Student: The target is a WYL domain-containing protein from Chromatiaceae: MQFDRRIQLYTLLPARPYKVTVRQLWERLRGLDAEFNVNIRTVERDLSYLASSRFLNVASDDAKPAGWYRDTSLLASDPI

The starting nanobody, numbered sequentially, is: QVQLQESGGGLVQPGGSLRLSCAASGFTSRYKKMGWFRQAPGKEREFVAASSRSGGDTNYADSVKGRFTISTDNAKNTVYLQMNSLNSGDTAVYYCAAGFANYEDASEPEDYNYWGQGTQVTVSS

Folding the sequences together gives this model.
């Protein structure tokens, strides 16, 4: 369940320069499957988990509320 | 993977001061916040202080407000905790943590993705 939810979140993230908020992602997840009806804080923790991996290109900006996105240039800037 | 290395712990007299440092290394380009937690023997880990990466937002546990100051040096990916007016209740292992979610819930350990090994602070009575 947690793994499936995190994969679904990854697929919902737009590529830069587009971005989405945690609330927008939370609403989209709930619309896709009742099993993804989780607390919004859980969605934010899932996003932070994705962003903490150097092998994934997930990031957020400093807006309030923050925008989340994928950016392939992050893989080039954070080499192994 | 982010590695966190604490330093600056030790033995201090009541009323004394210590400054803790925590340096982040590895993939440091994307963390959003750093924080300090502490754990005394037989107790649960508790929040001490946190800062956004920029240093513009800070938060403190009520028990340390006015005595402890968190600060950052972004060029070094380092966070500091200046601890003044120490008392026996401050004796604990102090842990540094880095989080990749935005600052908003900095006091919850579940919002931090990487943790240091801890540094002992002992306030002698």

All structures and binding outcomes here are computed, with no experiment behind them.

How does mutating the nanobody's phenylalanine 100 to glutamate, aspartate 111 to serine and asparagine 113 to serine rank against the start?

Tutor: Far below it in predicted binding. In CDR3, Phe100 rests against the target's helical Ser48, Ala51 and Ser52, Asp111 forms salt bridges with target Arg41 and Arg45, and Asn113 hydrogen-bonds to target Ser48. The mutant has no reliable placement, and we cannot single out a cause. The start remains the current lead.

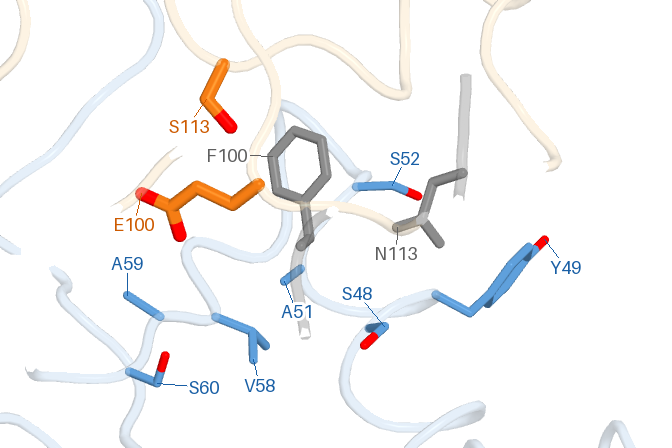
Phenylalanine 100 to glutamate and asparagine 113 to serine near target Ser48, Ala51 and Ser52, with old side chains gray, new ones orange and target residues blue. These views use one predicted model apiece and draw its polar contacts as dashes; the discussion ignores those that don't recur across predictions.

Student: What is the verdict on lysine 32 to asparagine?

Tutor: Very unfavourable; predicted binding plunges. Lys32 in CDR1 hydrogen-bonds to the target's Ser60 backbone and pairs with its Asp62. Asparagine, shorter and neutral, probably cannot replace that reach and charge, and the pose becomes uncertain.

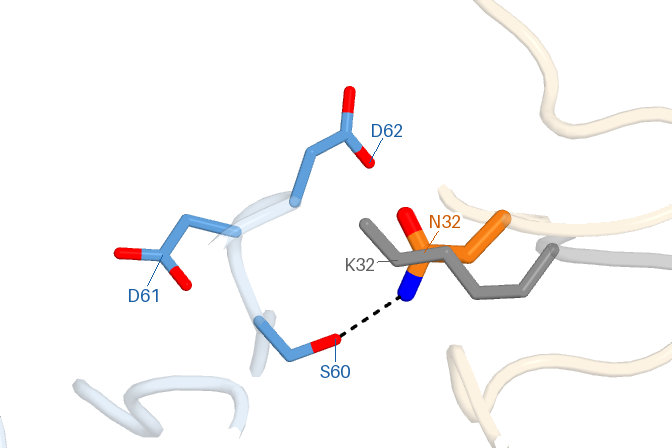
Lysine 32 to asparagine beside target Ser60, Asp61 and Asp62.

Student: Is phenylalanine 27 to alanine, with asparagine 102 to arginine and asparagine 113 to glutamine, bad news?

Tutor: Yes, modelled binding suffers. Ala27 still touches target Arg54, and Gln113 keeps the bond to target Ser48. But Arg102 gives up asparagine's hydrogen bonds to the target's Ser60 and Asp61 backbone, only grazing its Glu44 and Ala66. The nanobody's Asp105 also loses a salt bridge to target Arg41. Any of these mutations could contribute.

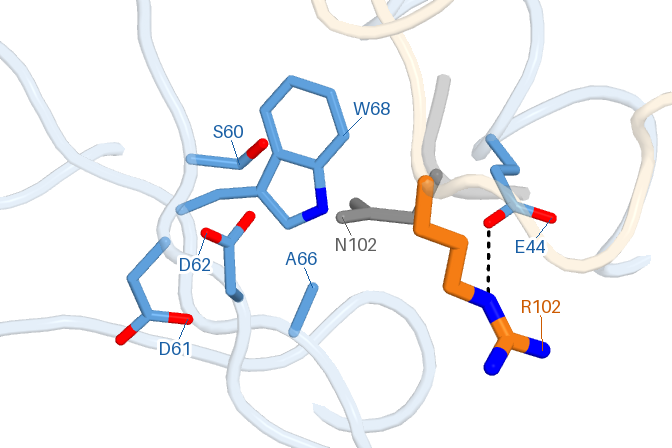
Asparagine 102 to arginine near target Glu44, Ser60, Asp61 and Ala66.

Student: Would glutamate 110 to glycine, aspartate 111 to threonine and tyrosine 114 to asparagine leave binding unaffected?

Tutor: No, it is expected to drop steeply, with no dependable pose. Two acids by the target's arginines disappear, Glu110 having lain against Arg45. So does Tyr114, which touches target Ser52 and hydrogen-bonds to its backbone. Their effects cannot be separated.

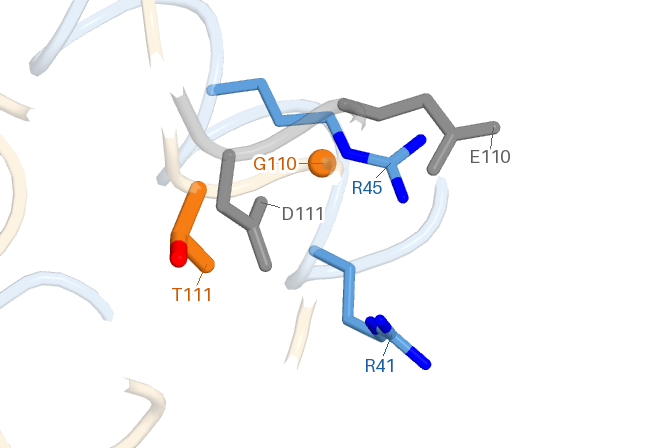
Aspartate 111 to threonine and glutamate 110 to glycine beside target Arg41 and Arg45.

Student: Where does arginine 30 to tyrosine rank?

Tutor: Below the current lead, by prediction. Arg30 in CDR1 hydrogen-bonds to the target backbone at Leu56 and Val58. Tyrosine instead touches target Ala59 and bonds to target Asp71. Although Lys32 gains a hydrogen bond, Asn102 and Asn113 each lose one, suggesting that the ring shifts the wider fit.

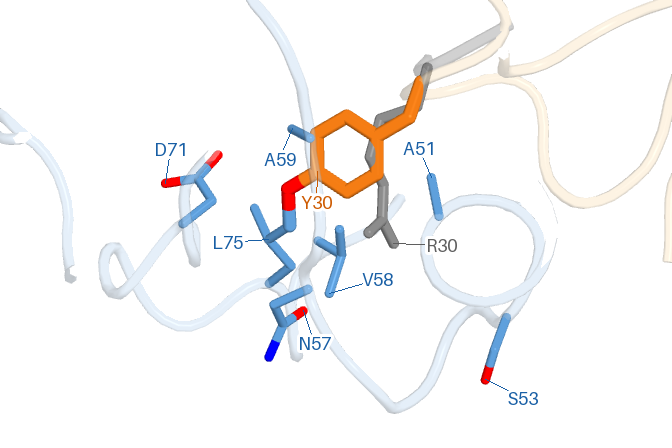
Arginine 30 to tyrosine near target Val58, Ala59 and Asp71.

Student: Your verdict on aspartate 105 to asparagine?

Tutor: Neutral; computed binding is about flat, so we keep aspartate. The amide still touches target Arg41, losing the salt bridge but also the repulsion from target Glu44. Those effects may cancel.

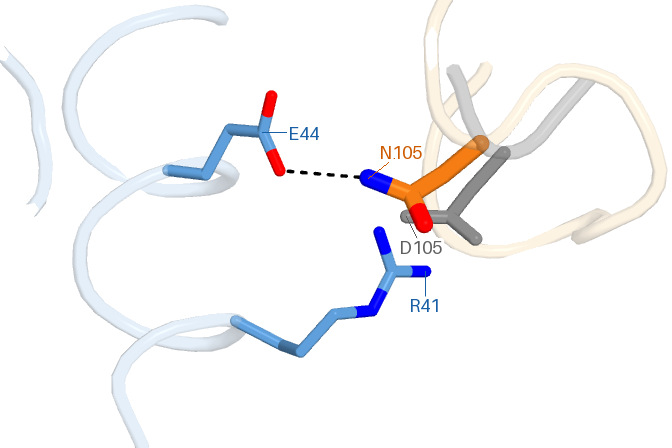
Aspartate 105 to asparagine beside target Arg41 and Glu44.

Student: Is tyrosine 103 to phenylalanine, with aspartate 105 to glutamate and proline 109 to glutamate, bad news?

Tutor: No, good news: predicted binding rises, and all three enter the current lead. None of these CDR3 residues steadily touches the target afterwards. Position 105 leaves both target Arg41 and the repulsive Glu44, while Asp111 loses its bridge to target Arg45. The contacts do not explain the gain.

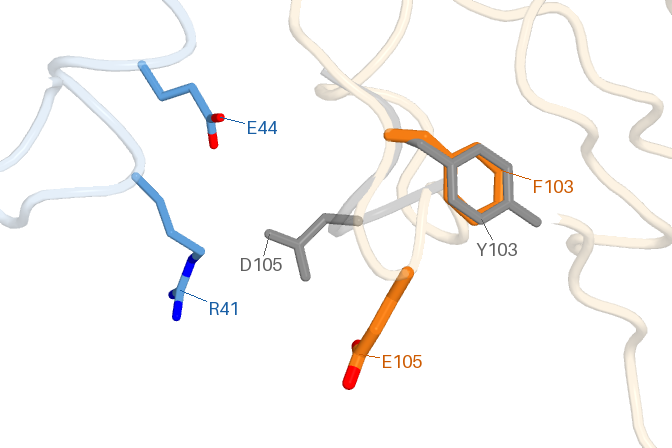
Aspartate 105 to glutamate and tyrosine 103 to phenylalanine near target Arg41 and Glu44.

Student: Would tyrosine 114 to leucine leave binding unchanged?

Tutor: No, modelled binding falls. Leucine loses tyrosine's contact and hydrogen bond with target Ser52, and the nanobody's Asp57 parts from target Lys64. These losses seem to outweigh a new Phe100 backbone bond to target Ser48 and Asp111's recovered bridge.

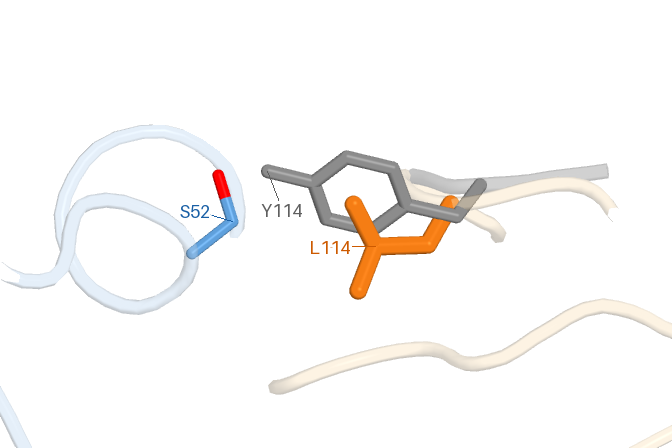
Tyrosine 114 to leucine beside target Ser52.

Student: How does phenylalanine 100 to threonine compare with the current lead?

Tutor: Far below it in the predictions, without a trustworthy pose. The ring covers target Ser48, Ala51 and Ser52, whose small side chains leave room for a broad hydrophobic group. Threonine is probably too small to substitute.

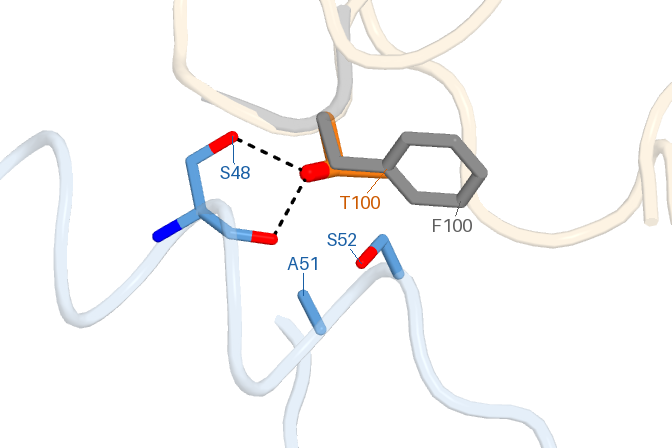
Phenylalanine 100 to threonine beside target Ser48, Ala51 and Ser52.

Student: How would you judge phenylalanine 27 to histidine?

Tutor: Unfavourable; predicted binding goes down. In this lead, Phe27 in CDR1 touches target Ser52, Ser53, Arg54 and Asp78. Histidine loses Asp78 but bonds to the target's Ala51 backbone, and Glu108 gains a bridge to target Arg45. The decline despite these additions suggests that the larger, less polar ring fits better.

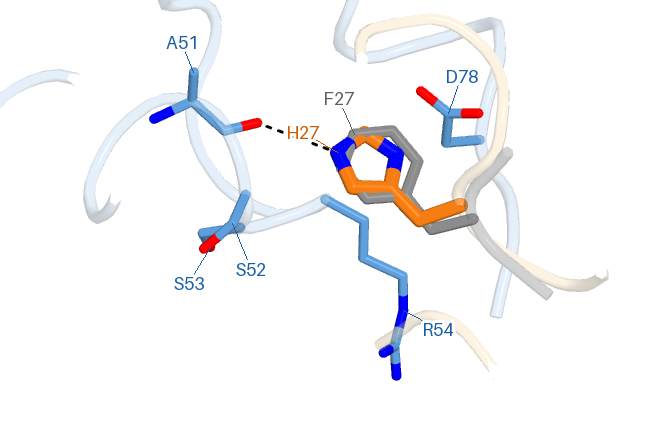
Phenylalanine 27 to histidine among target Ala51, Ser52, Ser53, Arg54 and Asp78.

Student: Does threonine 28 to phenylalanine hurt?

Tutor: No, computed binding improves, and this becomes the current lead. Neither side chain holds a steady target contact. However, the backbones of Phe100 and Ala101 now hydrogen-bond to target Ser48, while Ser29 and Arg30 lose bonds to target Asp78 and Leu56. The nanobody may settle more snugly against the helix.

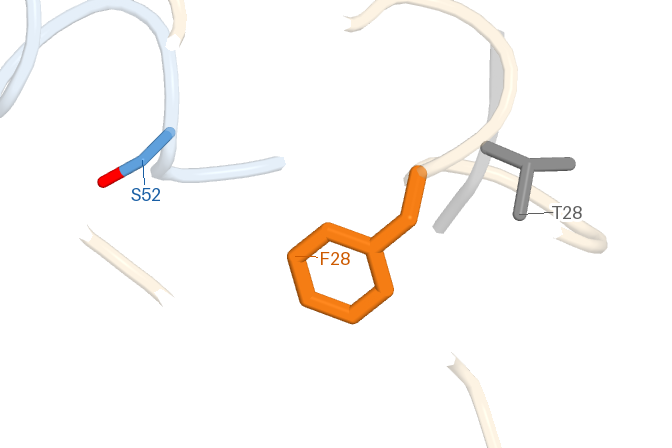
Threonine 28 to phenylalanine near target Ser52.

Student: Is binding indifferent to arginine 30 to lysine, glycine 99 to arginine and asparagine 113 to leucine together?

Tutor: No, it is predicted to fall sharply, and the placement becomes unreliable. Arg30 touches target Leu74, Gly99 skims target Ser48, and Asn113 bonds to that serine. Arginine could crowd the site, and leucine's side chain cannot hydrogen-bond, but no mutation is isolated.

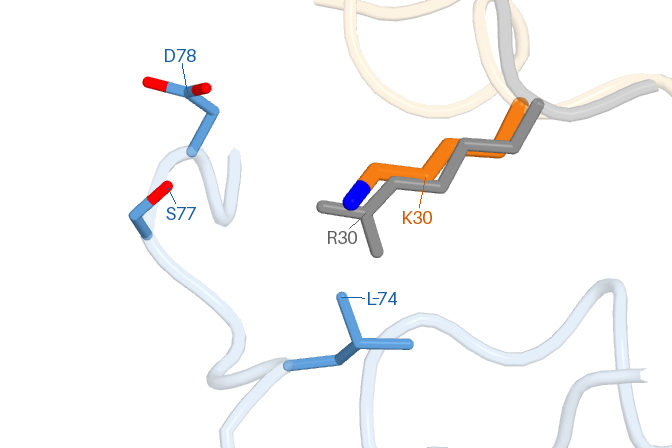
Arginine 30 to lysine near target Leu74, Ser77 and Asp78.

Student: Where does methionine 34 to leucine stand?

Tutor: About level with the current lead in modelled binding, so methionine stays. This conservative CDR1 swap has no steady target contact before or after.

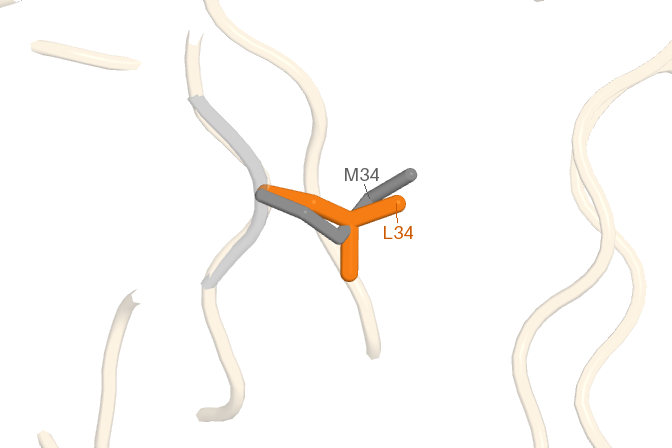
Methionine 34 to leucine, with no target residue close enough to show.

Student: What is the verdict on glycine 99 to alanine?

Tutor: Favourable; predicted binding goes up, and alanine joins the current lead. Like glycine, it only brushes target Ser48, and Arg30 slips away from target Leu74. Contacts offer no explanation, though alanine might stiffen the base of CDR3.

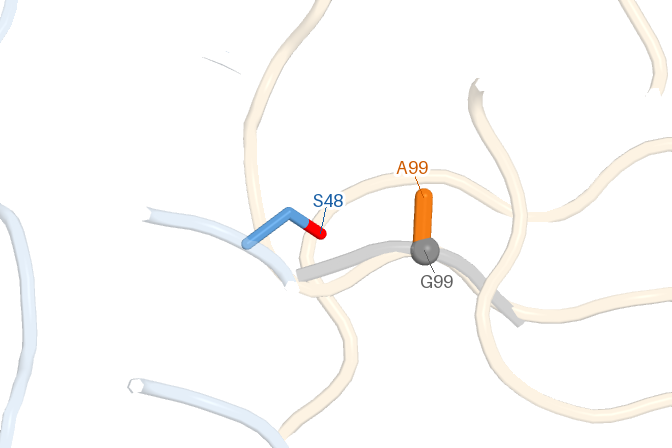
Glycine 99 to alanine beside target Ser48.

Student: Is phenylalanine 27 to leucine, with alanine 101 to methionine and aspartate 111 to threonine, bad news?

Tutor: Yes, expected binding suffers badly, and no convincing pose emerges. The step removes the ring beside target Arg54, enlarges an alanine nestled against target Ser48 and Trp68, and neutralises the partner of target Arg41 and Arg45. Each is a plausible cause.

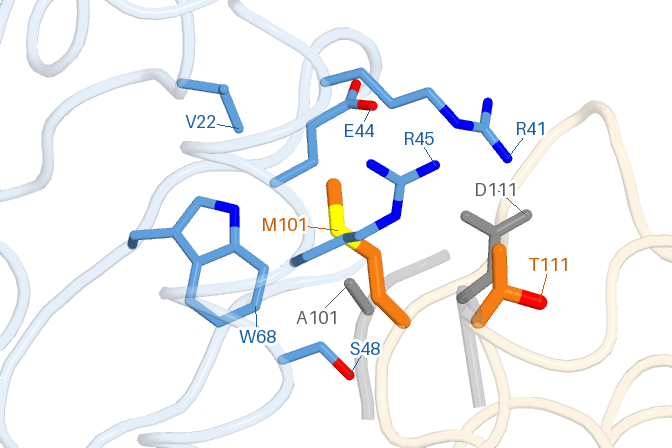
Alanine 101 to methionine and aspartate 111 to threonine near target Arg41, Arg45, Ser48 and Trp68.

Student: Would tyrosine 114 to serine leave binding unaffected?

Tutor: Yes, essentially, in the predictions; we keep tyrosine. Serine loses the contact with target Ser52, but tyrosine no longer hydrogen-bonds there in this lead. That may be why replacing it costs less than it did with leucine.

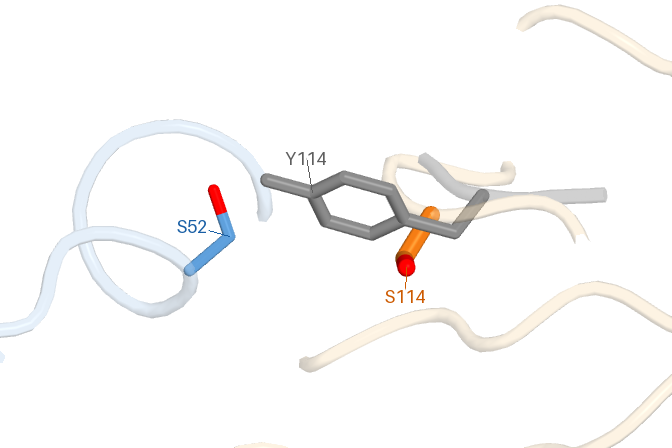
Tyrosine 114 to serine beside target Ser52.

Student: How does aspartate 111 to asparagine rank?

Tutor: Far below the current lead in computed binding. The salt bridges to target Arg41 and Arg45 give way to a hydrogen bond with Arg45. Glu110 picks up a bridge to that arginine, but Phe103, which now reaches the target, loses touch with Arg41. Since asparagine is nearly aspartate's shape, charge appears decisive.

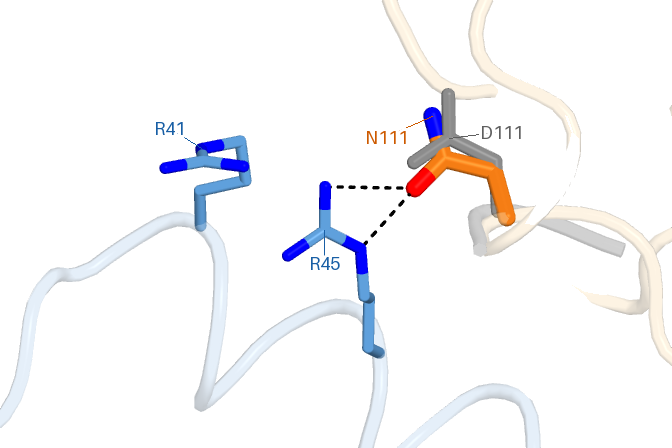
Aspartate 111 to asparagine beside target Arg41 and Arg45.

Student: Your verdict on serine 107 to tryptophan?

Tutor: Unfavourable; predicted binding declines. Serine has no steady target contact, and tryptophan merely grazes target Arg41, to which Glu105 gains a backbone hydrogen bond. The contacts leave the drop unexplained.

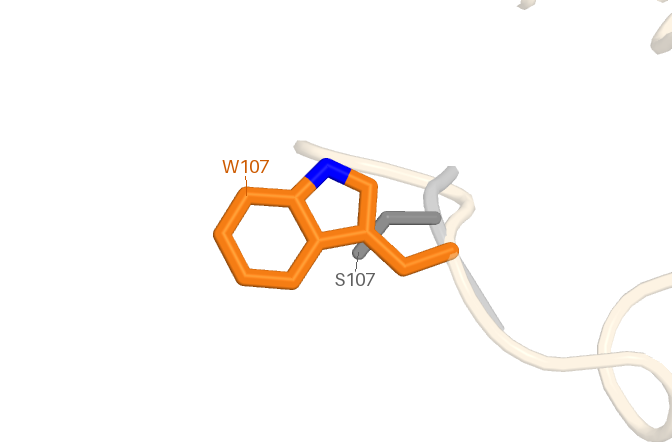
Serine 107 to tryptophan, with no target residue close enough to show.

Student: Is phenylalanine 100 to threonine bad news in the current lead?

Tutor: Yes, modelled binding suffers, though less than before. Threonine adds hydrogen bonds to target Ser48 and still touches its neighbours Ala51 and Ser52, but Asn113 no longer sits snugly against either serine. Polar bonds apparently cannot replace the ring's coverage.

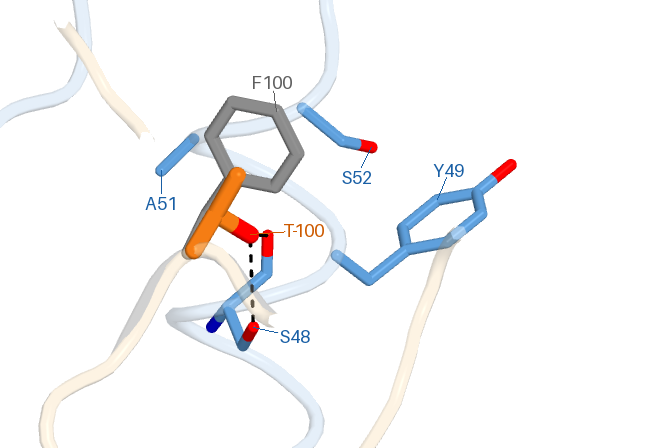
Phenylalanine 100 to threonine among target Ser48, Tyr49, Ala51 and Ser52.

Student: Which design is best overall?

Tutor: The one carrying threonine 28 to phenylalanine, glycine 99 to alanine, tyrosine 103 to phenylalanine, aspartate 105 to glutamate and proline 109 to glutamate. It is predicted to bind far better than the start, with a confidently modelled interface: QVQLQESGGGLVQPGGSLRLSCAASGFFSRYKKMGWFRQAPGKEREFVAASSRSGGDTNYADSVKGRFTISTDNAKNTVYLQMNSLNSGDTAVYYCAAAFANFEEASEEEDYNYWGQGTQVTVSS

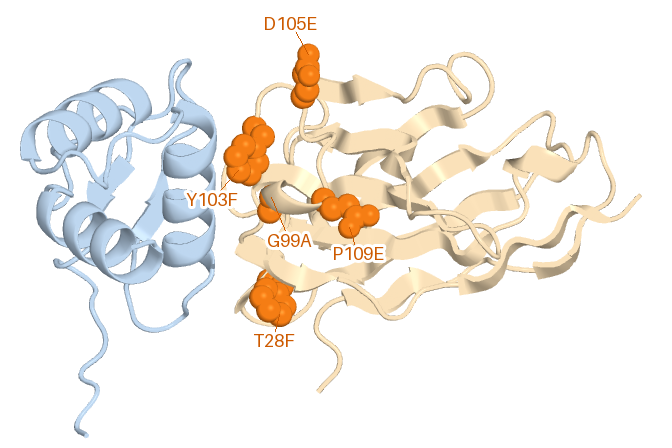
The final complex, with the target pale blue, the nanobody pale orange and side chains that differ from the start as orange spheres.

Student: So what does this target want from a binder?

Tutor: The predictions favor a negative charge at nanobody position 111 for target Arg41 and Arg45, and a long, positive side chain at 32 for target Asp62 and the Ser60 backbone. They favor phenylalanine at 100, over target Ser48, Ala51 and Ser52, and at 27, against target Ser52, Ser53 and Arg54.

In the best model, Phe103 also lies along the target helix, Asp57 pairs with target Lys64, and Asn113 and the backbones of Phe100 and Ala101 hydrogen-bond to target Ser48, though none is tested alone. Phe28 and Ala99 help with little direct contact.

The predictions argue against neutralising 32 or 111, putting smaller polar residues at 27 or 100, and introducing tyrosine at 30, tryptophan at 107 or leucine at 114. Extra hydrogen bonds do not appear to repay the loss of a well-placed ring or charge.